# Shaping a nanobody against endoribonuclease L-PSP

A phenylalanine at the very end of the chain is the only aromatic residue in our site on bacterial endoribonuclease L-PSP. The site also includes the end of a helix, a strand near the N-terminus and neighboring loops.

The target sequence is: MSIIKQVEGLKPNGHYALAVVDGGRIYVSGQFSVSLENGEKVFGTVEDEAKRVLSNIDKILKAAGSSAAKILKSTVYVDDLKNWDKINDIYSSFFKDHIHARTIICVKELHYGFKLEMDVIAGF

The starting nanobody is: QVQLVESGGGLVQPGRSLRLSCAASGYDFDVFAMAWYRQAPGKQRELVASINAVDSTKYADSVKGRFTISRDNGKNTVYLQMNSLKPEDTAVYYCNVGSGTYWGQGTQVTVSS

The predicted pose of the binder on its target:
Amino acid sequence: MSIIKQVEGLKPNGHYALAVVDGGRIYVSGQFSVSLENGEKVFGTVEDEAKRVLSNIDKILKAAGSSAAKILKSTVYVDDLKNWDKINDIYSSFFKDHIHARTIICVKELHYGFKLEMDVIAGF
Amino acid sequence: QVQLVESGGGLVQPGRSLRLSCAASGYDFDVFAMAWYRQAPGKQRELVASINAVDSTKYADSVKGRFTISRDNGKNTVYLQMNSLKPEDTAVYYCNVGSGTYWGQGTQVTVSS
Repeated sequence: MSIIKQVEGLKPNGHYALAVVDGGRIYVSGQFSVSLENGEKVFGTVEDEAKRVLSNIDKILKAAGSSAAKILKSTVYVDDLKNWDKINDIYSSFFKDHIHARTIICVKELHYGFKLEMDVIAGF
Repeated sequence: QVQLVESGGGLVQPGRSLRLSCAASGYDFDVFAMAWYRQAPGKQRELVASINAVDSTKYADSVKGRFTISRDNGKNTVYLQMNSLKPEDTAVYYCNVGSGTYWGQGTQVTVSS
């Protein structure tokens, strides 16, 4: 088991890894809409936050030599299920022909007041 | 602070071998993708070889069978063994870590009679 501790401004804020590589898979911890450059929180519409989160996940995956095209499973935590169609549109635009297993679930609240969080499992 | 230091470049005759090394410091990057790129004068930088976090490798068609990328995670170092060198391999070779995140300053390889 190997650990990714940080990719540019992306790093954990607690006792966990940014990502874990084991058994030919990469497991990315939950990501929020933060700046890749300096880790600052960047709030916006659910669309803005989703695009940033997906881009950050892609960067983390690419740092290990994977990419968003290798995602096998994603989990999306949202603060409001009214955003379902917006998230689905973002997925279609971002992933295009790449289809993977997905869960979208509404939670009571997300840290810092973000509108969504995502984690993923990817291959190589 | 992350630093990448390439070494092992030089002037060699066609058919000879060189081994390039790139030592990364500042963090432990044993799970990061590592790669060698090269840029000949007047040409775009091109991928030569890469190795990902699970040790899968990729090679440019022009170097397959002649070049071998490897890594030593204990030394945070990536290598490029270059055999059967040709004049066409003449370029500045750059170490890359994290799929474009960190770059070295380059080492010159010149293959000439």

Residues are numbered sequentially along each chain, without an antibody numbering scheme. All structures and binding effects here are computed predictions, so experiments might show something different.

At the start, the binder's CDR1 rests Val31 and Phe32 against the target's N-terminal strand, while its Ala33 forms a backbone hydrogen bond with target Ala63. In CDR2, Asn52, Ala53 and Val54 gather around target Phe124. From CDR3, Ser99 meets target Lys62, and Thr101 reaches target Glu8 and Lys59. Each round makes one replacement in the baseline, the best design so far.

## 1. Ser99 to Arg

What happens when CDR3 takes on a long, positive side chain, with Ser99 to Arg? Predicted binding is weaker. Serine lies against target Lys62 and hydrogen-bonds to its backbone. Arginine still touches Lys62, but leans on target Gly65 and bonds to the backbone of Gly65 and Ser66 instead. These new bonds may not repay the cost of holding such a flexible side chain still, and serine stays.

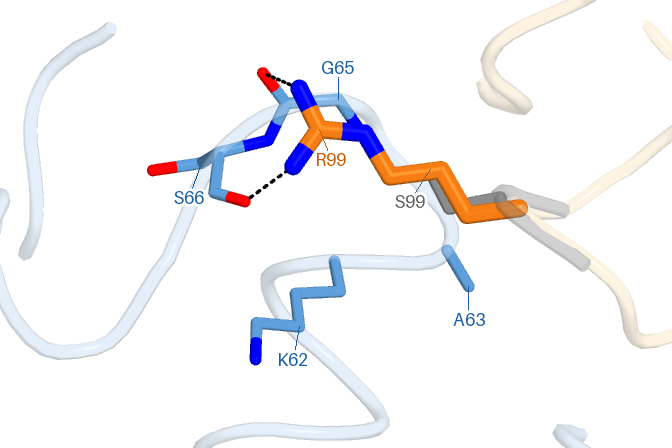
Ser99 to Arg, with the old side chain in gray, the new one in orange, and target Lys62, Ala63, Gly65 and Ser66 in blue. These views use one predicted model apiece and draw its polar contacts as dashes; the text goes by what most predictions agree on, which may be fewer bonds.

## 2. Val54 to Leu

How does Val54 to Leu, a longer hydrophobic side chain in CDR2, fare? It leaves predicted binding about the same. Both residues sit against target Phe124, and leucine also reaches target Gly24. The added contact brings no clear benefit, so the baseline keeps valine.

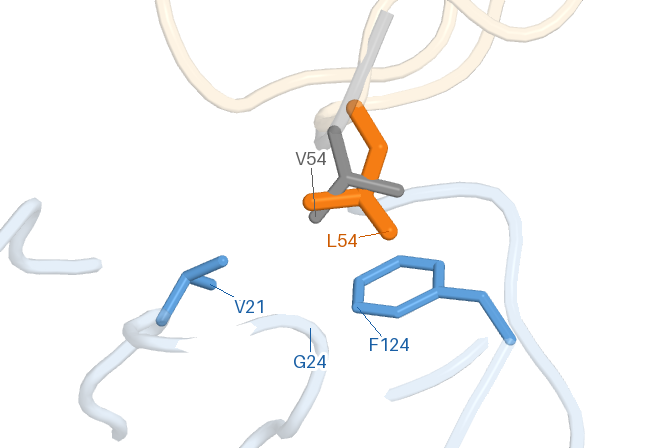
Val54 to Leu beside target Val21, Gly24 and Phe124.

## 3. Ala33 to Asp

What does Ala33 to Asp do in CDR1? Predicted binding becomes far weaker, and the replacement is dropped. Alanine bonds backbone to backbone with target Ala63, whereas the variant cannot be placed reliably on the target. Such closely paired backbones probably leave little room for a larger group, especially a charged one that needs water around it.

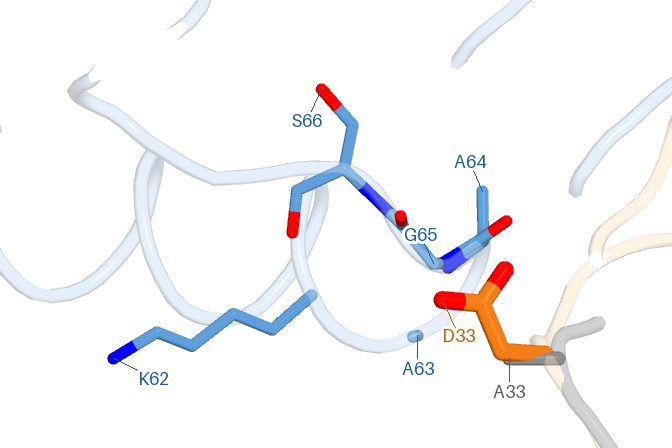
Ala33 to Asp, laid onto the earlier design's pose, with target Lys62 through Ser66.

## 4. Asn52 to Gly

What follows from removing a CDR2 side chain, with Asn52 to Gly? The result is much weaker predicted binding. Asparagine rests against target Gly65 and Phe124, and without it no dependable arrangement of the complex emerges. Glycine may both remove that packing and loosen the loop, so asparagine remains.

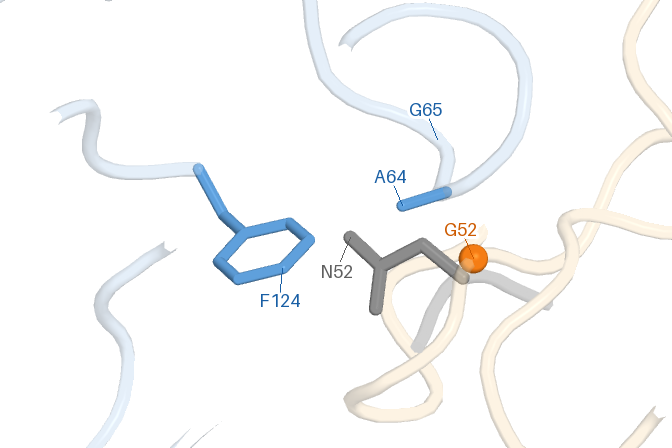
Asn52 to Gly near target Ala64, Gly65 and Phe124.

## 5. Ala33 to Thr

How does an uncharged replacement, Ala33 to Thr, behave in CDR1? Predicted binding is far weaker. The variant has no trustworthy pose in which to look for the backbone bond to target Ala63. Since threonine and aspartate both do badly, size is a likelier cause than charge alone. Alanine is retained.

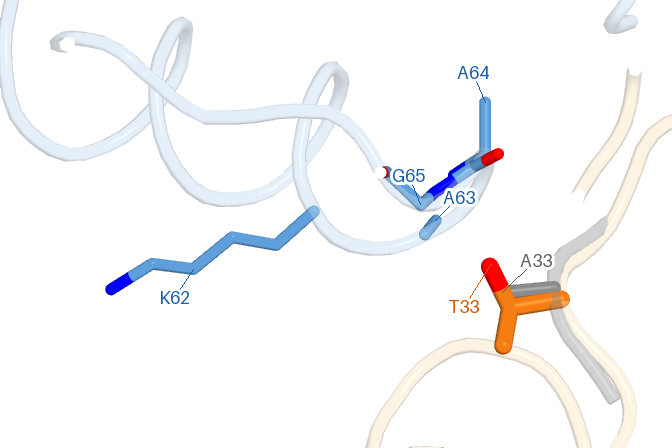
Ala33 to Thr with target Lys62, Ala63, Ala64 and Gly65.

## 6. Gly98 to Val

What comes of adding a side chain in CDR3, with Gly98 to Val? This gives weaker predicted binding. Glycine only grazes target Lys62 and Ala63, and the valine variant's position on the target is uncertain. The contacts do not explain the loss, though the loop may need glycine's small size or backbone freedom. Glycine stays.

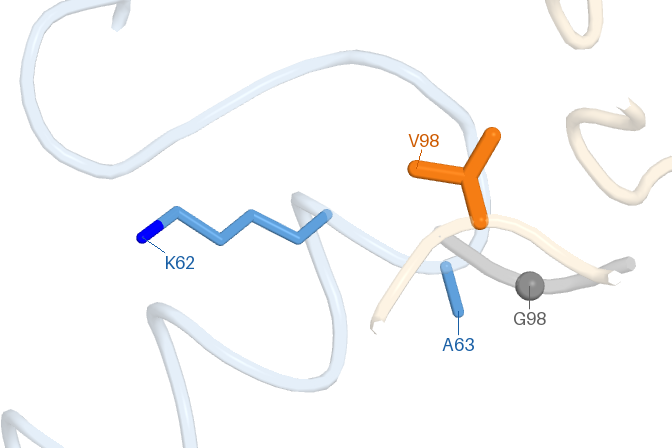
Gly98 to Val next to target Lys62 and Ala63.

## 7. Val31 to Ala

What is the effect of trimming CDR1, with Val31 to Ala? Predicted binding is stronger, and this design becomes the baseline. Valine contacts target Ser2 and Ile4, while alanine meets Ser2, Ile3 and Val21. The smaller side chain plausibly lets the loop settle closer to the hydrophobic residues of these strands.

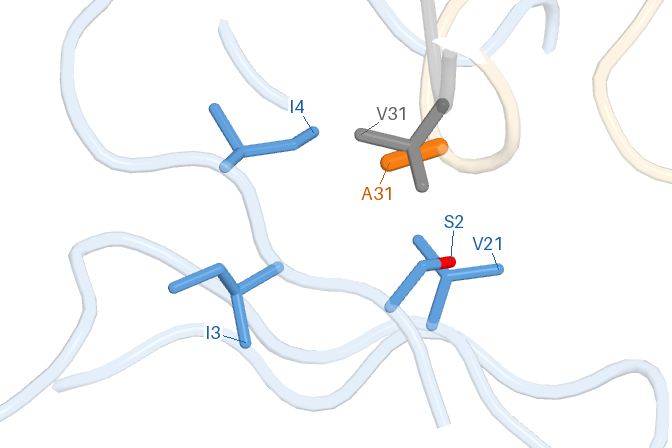
Val31 to Ala among target Ser2, Ile3, Ile4 and Val21.

## 8. Val54 to Ile

Does Val54 to Ile in CDR2 make a difference? Predicted binding is essentially unchanged. Isoleucine touches target Phe124 as valine does, while binder Ala31 loses its contact with target Val21. The aromatic ring seems to accept any of these branched hydrocarbon partners, and valine is kept.

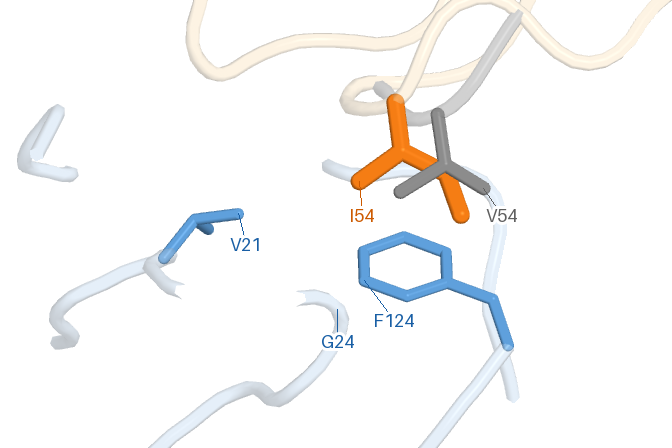
Val54 to Ile with target Val21, Gly24 and Phe124.

## 9. Phe32 to Trp

How does CDR1 respond to a larger ring, with Phe32 to Trp? Far weaker binding is predicted, so phenylalanine stays. It lies against both target Ile4 and Ala63, bridging strand and helix, whereas the tryptophan variant finds no convincing placement. The double ring may be too large for that space.

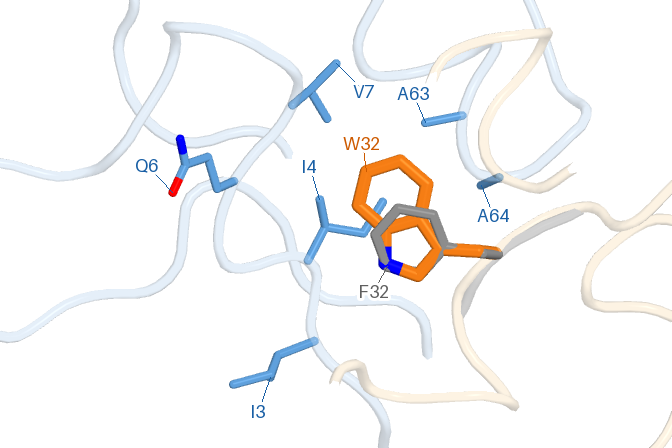
Phe32 to Trp, laid onto the earlier design's pose, with target Ile3, Ile4, Gln6, Val7, Ala63 and Ala64.

## 10. Ser99 to Leu

What if CDR3 trades a hydroxyl for hydrocarbon, with Ser99 to Leu? Predicted binding holds about level, and the baseline is unchanged. Leucine gives up serine's hydrogen bond to target Lys62 and only brushes that residue. The bond therefore seems dispensable, although the contacts do not show what makes up for it.

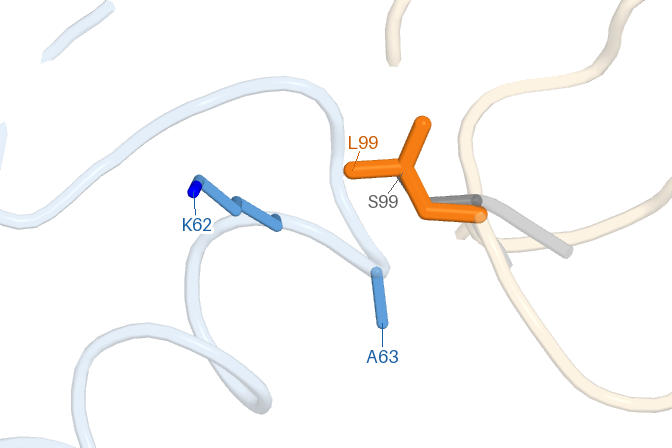
Ser99 to Leu beside target Lys62 and Ala63.

## 11. Tyr27 to Trp

What does a larger ring do earlier in CDR1, with Tyr27 to Trp? It makes predicted binding stronger, and Trp27 joins Ala31 in the baseline. Tyrosine has no consistent contact with the target, but tryptophan lies against target Gln6. Its broader surface probably reaches across a gap at the edge of the interface.

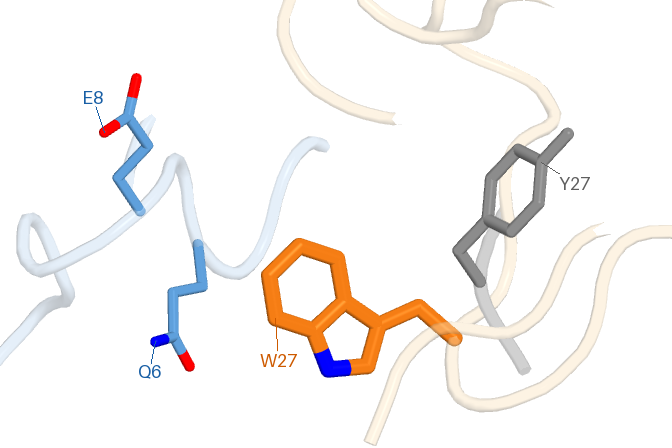
Tyr27 to Trp near target Gln6 and Glu8.

## 12. Thr101 to Leu

Where does Thr101 to Leu, a less polar residue in CDR3, take the design? Predicted binding comes out stronger, so Leu101 is carried forward. Going into this round, threonine contacts only target Glu8. Leucine keeps that contact and adds target Val7, which suggests a gain from covering nonpolar surface on this loop.

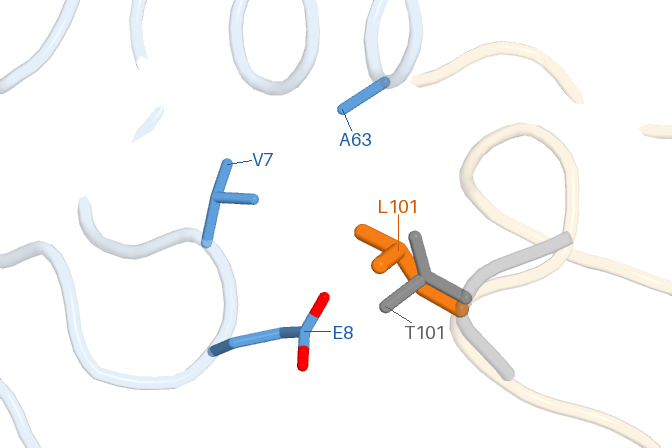
Thr101 to Leu with target Val7, Glu8 and Ala63.

## 13. Ala53 to Ile

How does more hydrophobic bulk in CDR2, with Ala53 to Ile, play out? Predicted binding is far weaker, and alanine stays. Alanine nestles among target Val21, Ala64 and Phe124 and shares a backbone hydrogen bond with Ala64. Isoleucine retains only the Phe124 contact.

Elsewhere, binder Ala31 loses target Ile3 and Val21, and binder Asn52 shifts from target Gly65 to Phe124. The extra bulk appears to push the neighboring residues out of place.

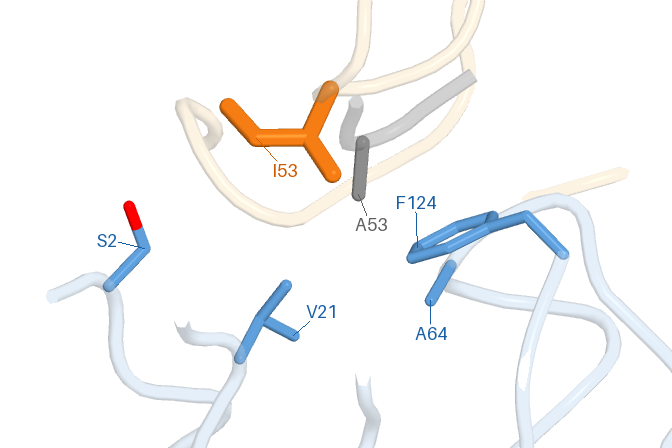
Ala53 to Ile among target Ser2, Val21, Ala64 and Phe124.

## 14. Ser99 to Gly

What happens when CDR3 loses a side chain, with Ser99 to Gly? The prediction is weaker binding, so serine remains. Glycine lacks the hydrogen bond to target Lys62 and merely skims Lys62 and Ala63. Leucine also lacks that bond without a clear penalty, so added loop flexibility may be the better explanation.

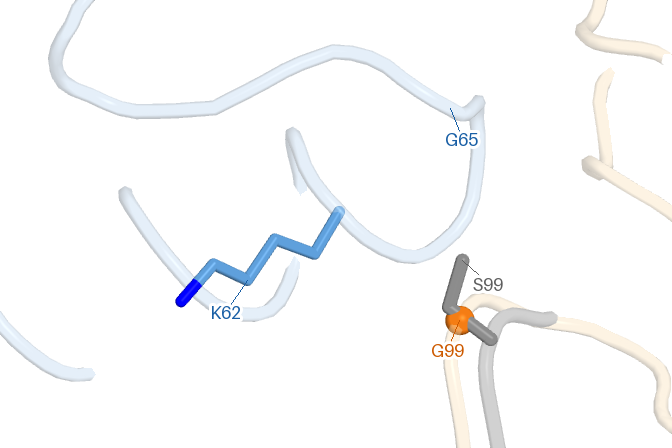
Ser99 to Gly near target Lys62 and Gly65.

## 15. Ala53 to Val

What about a modest increase in size in CDR2, with Ala53 to Val? Predicted binding is much weaker, and the replacement is set aside. Valine still touches target Ala64 and Phe124 but loses Val21 and the backbone bond. Binder Ala33 gains contact with target Ala64, while binder Ala31 loses target Ile4 and Val21, both of which it touches in this baseline. Even a small branch seems too much here.

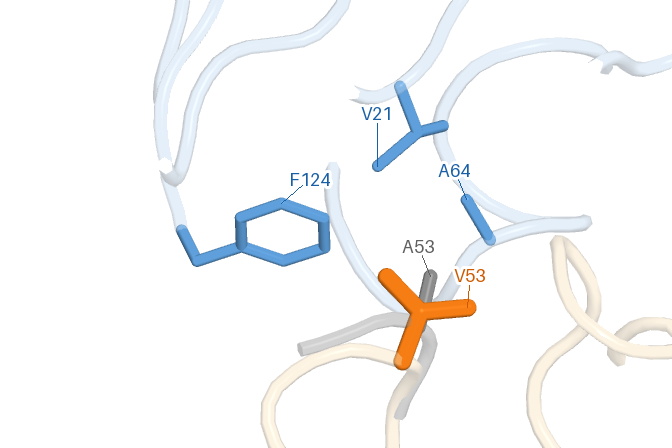
Ala53 to Val with target Val21, Ala64 and Phe124.

## 16. Ala53 to Lys

How does a flexible, unbranched side chain compare, with Ala53 to Lys? Here too, predicted binding is far weaker. Lysine keeps target Val21 and hydrogen-bonds to Ser2, but gives up Phe124 and Ala64, including the backbone bond.

Binder Asp30 now touches and bonds to target Ser2, binder Asn52 moves from target Gly65 to Phe124, and binder Ala31 loses target Ile3. The new polar contacts apparently cannot replace the close fit of alanine, which is retained.

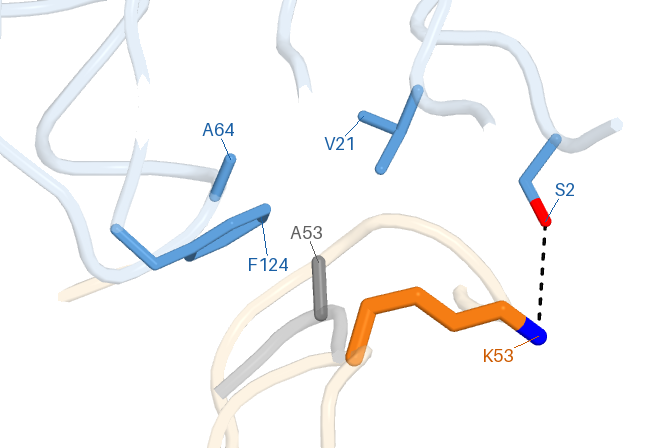
Ala53 to Lys beside target Ser2, Val21, Ala64 and Phe124.

## 17. Val54 to Lys

What does a positive charge do one position along CDR2, with Val54 to Lys? Predicted binding turns weaker, and valine stays. Lysine keeps target Phe124 and adds Gly24, but binder Ala53 loses target Val21. Leucine reaches the same partners without a penalty, so lysine's charge or greater length probably suits this nonpolar spot less well.

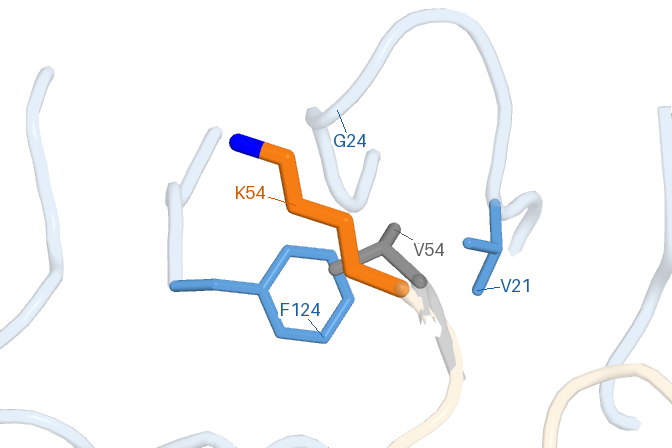
Val54 to Lys near target Val21, Gly24 and Phe124.

## What this target wants from a binder

The best design combines Val31 to Ala, Tyr27 to Trp and Thr101 to Leu. Its predicted binding is far stronger than that of the starting nanobody, and its interface is modelled with confidence.

Its sequence is: QVQLVESGGGLVQPGRSLRLSCAASGWDFDAFAMAWYRQAPGKQRELVASINAVDSTKYADSVKGRFTISRDNGKNTVYLQMNSLKPEDTAVYYCNVGSGLYWGQGTQVTVSS

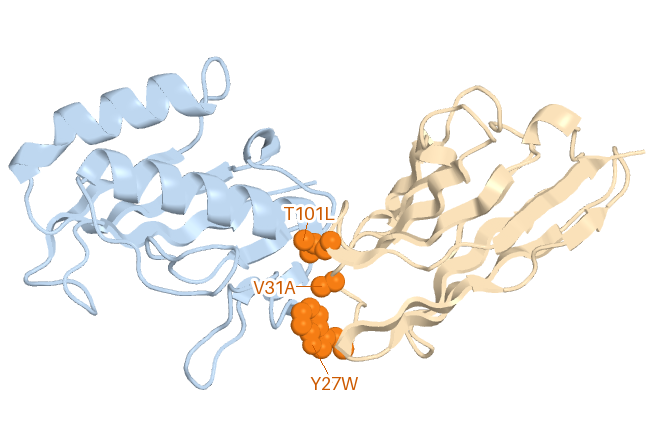
The whole final complex, with the target in pale blue, the binder in pale orange and the side chains that differ from the start as orange spheres.

The predictions favor small residues where the binder comes closest. Binder Ala33 and Ala53 make backbone bonds to target Ala63 and Ala64, and binder Ala31 fits against the target's strands. Around them, the binder does best keeping Phe32 between target Ile4 and Ala63, Asn52 against target Gly65, and Gly98 in CDR3.

Toward the edges, the predictions favor larger hydrophobic side chains, with binder Trp27 on target Gln6 and binder Leu101 on target Val7 and Glu8. Binder position 54 accepts valine, leucine or isoleucine against target Phe124, and position 99 accepts serine or leucine.

The binder replacements to avoid, on these predictions, are added bulk at 33, 53 or 98, tryptophan at 32, glycine at 52 or 99, and long, positive side chains at 54 or 99.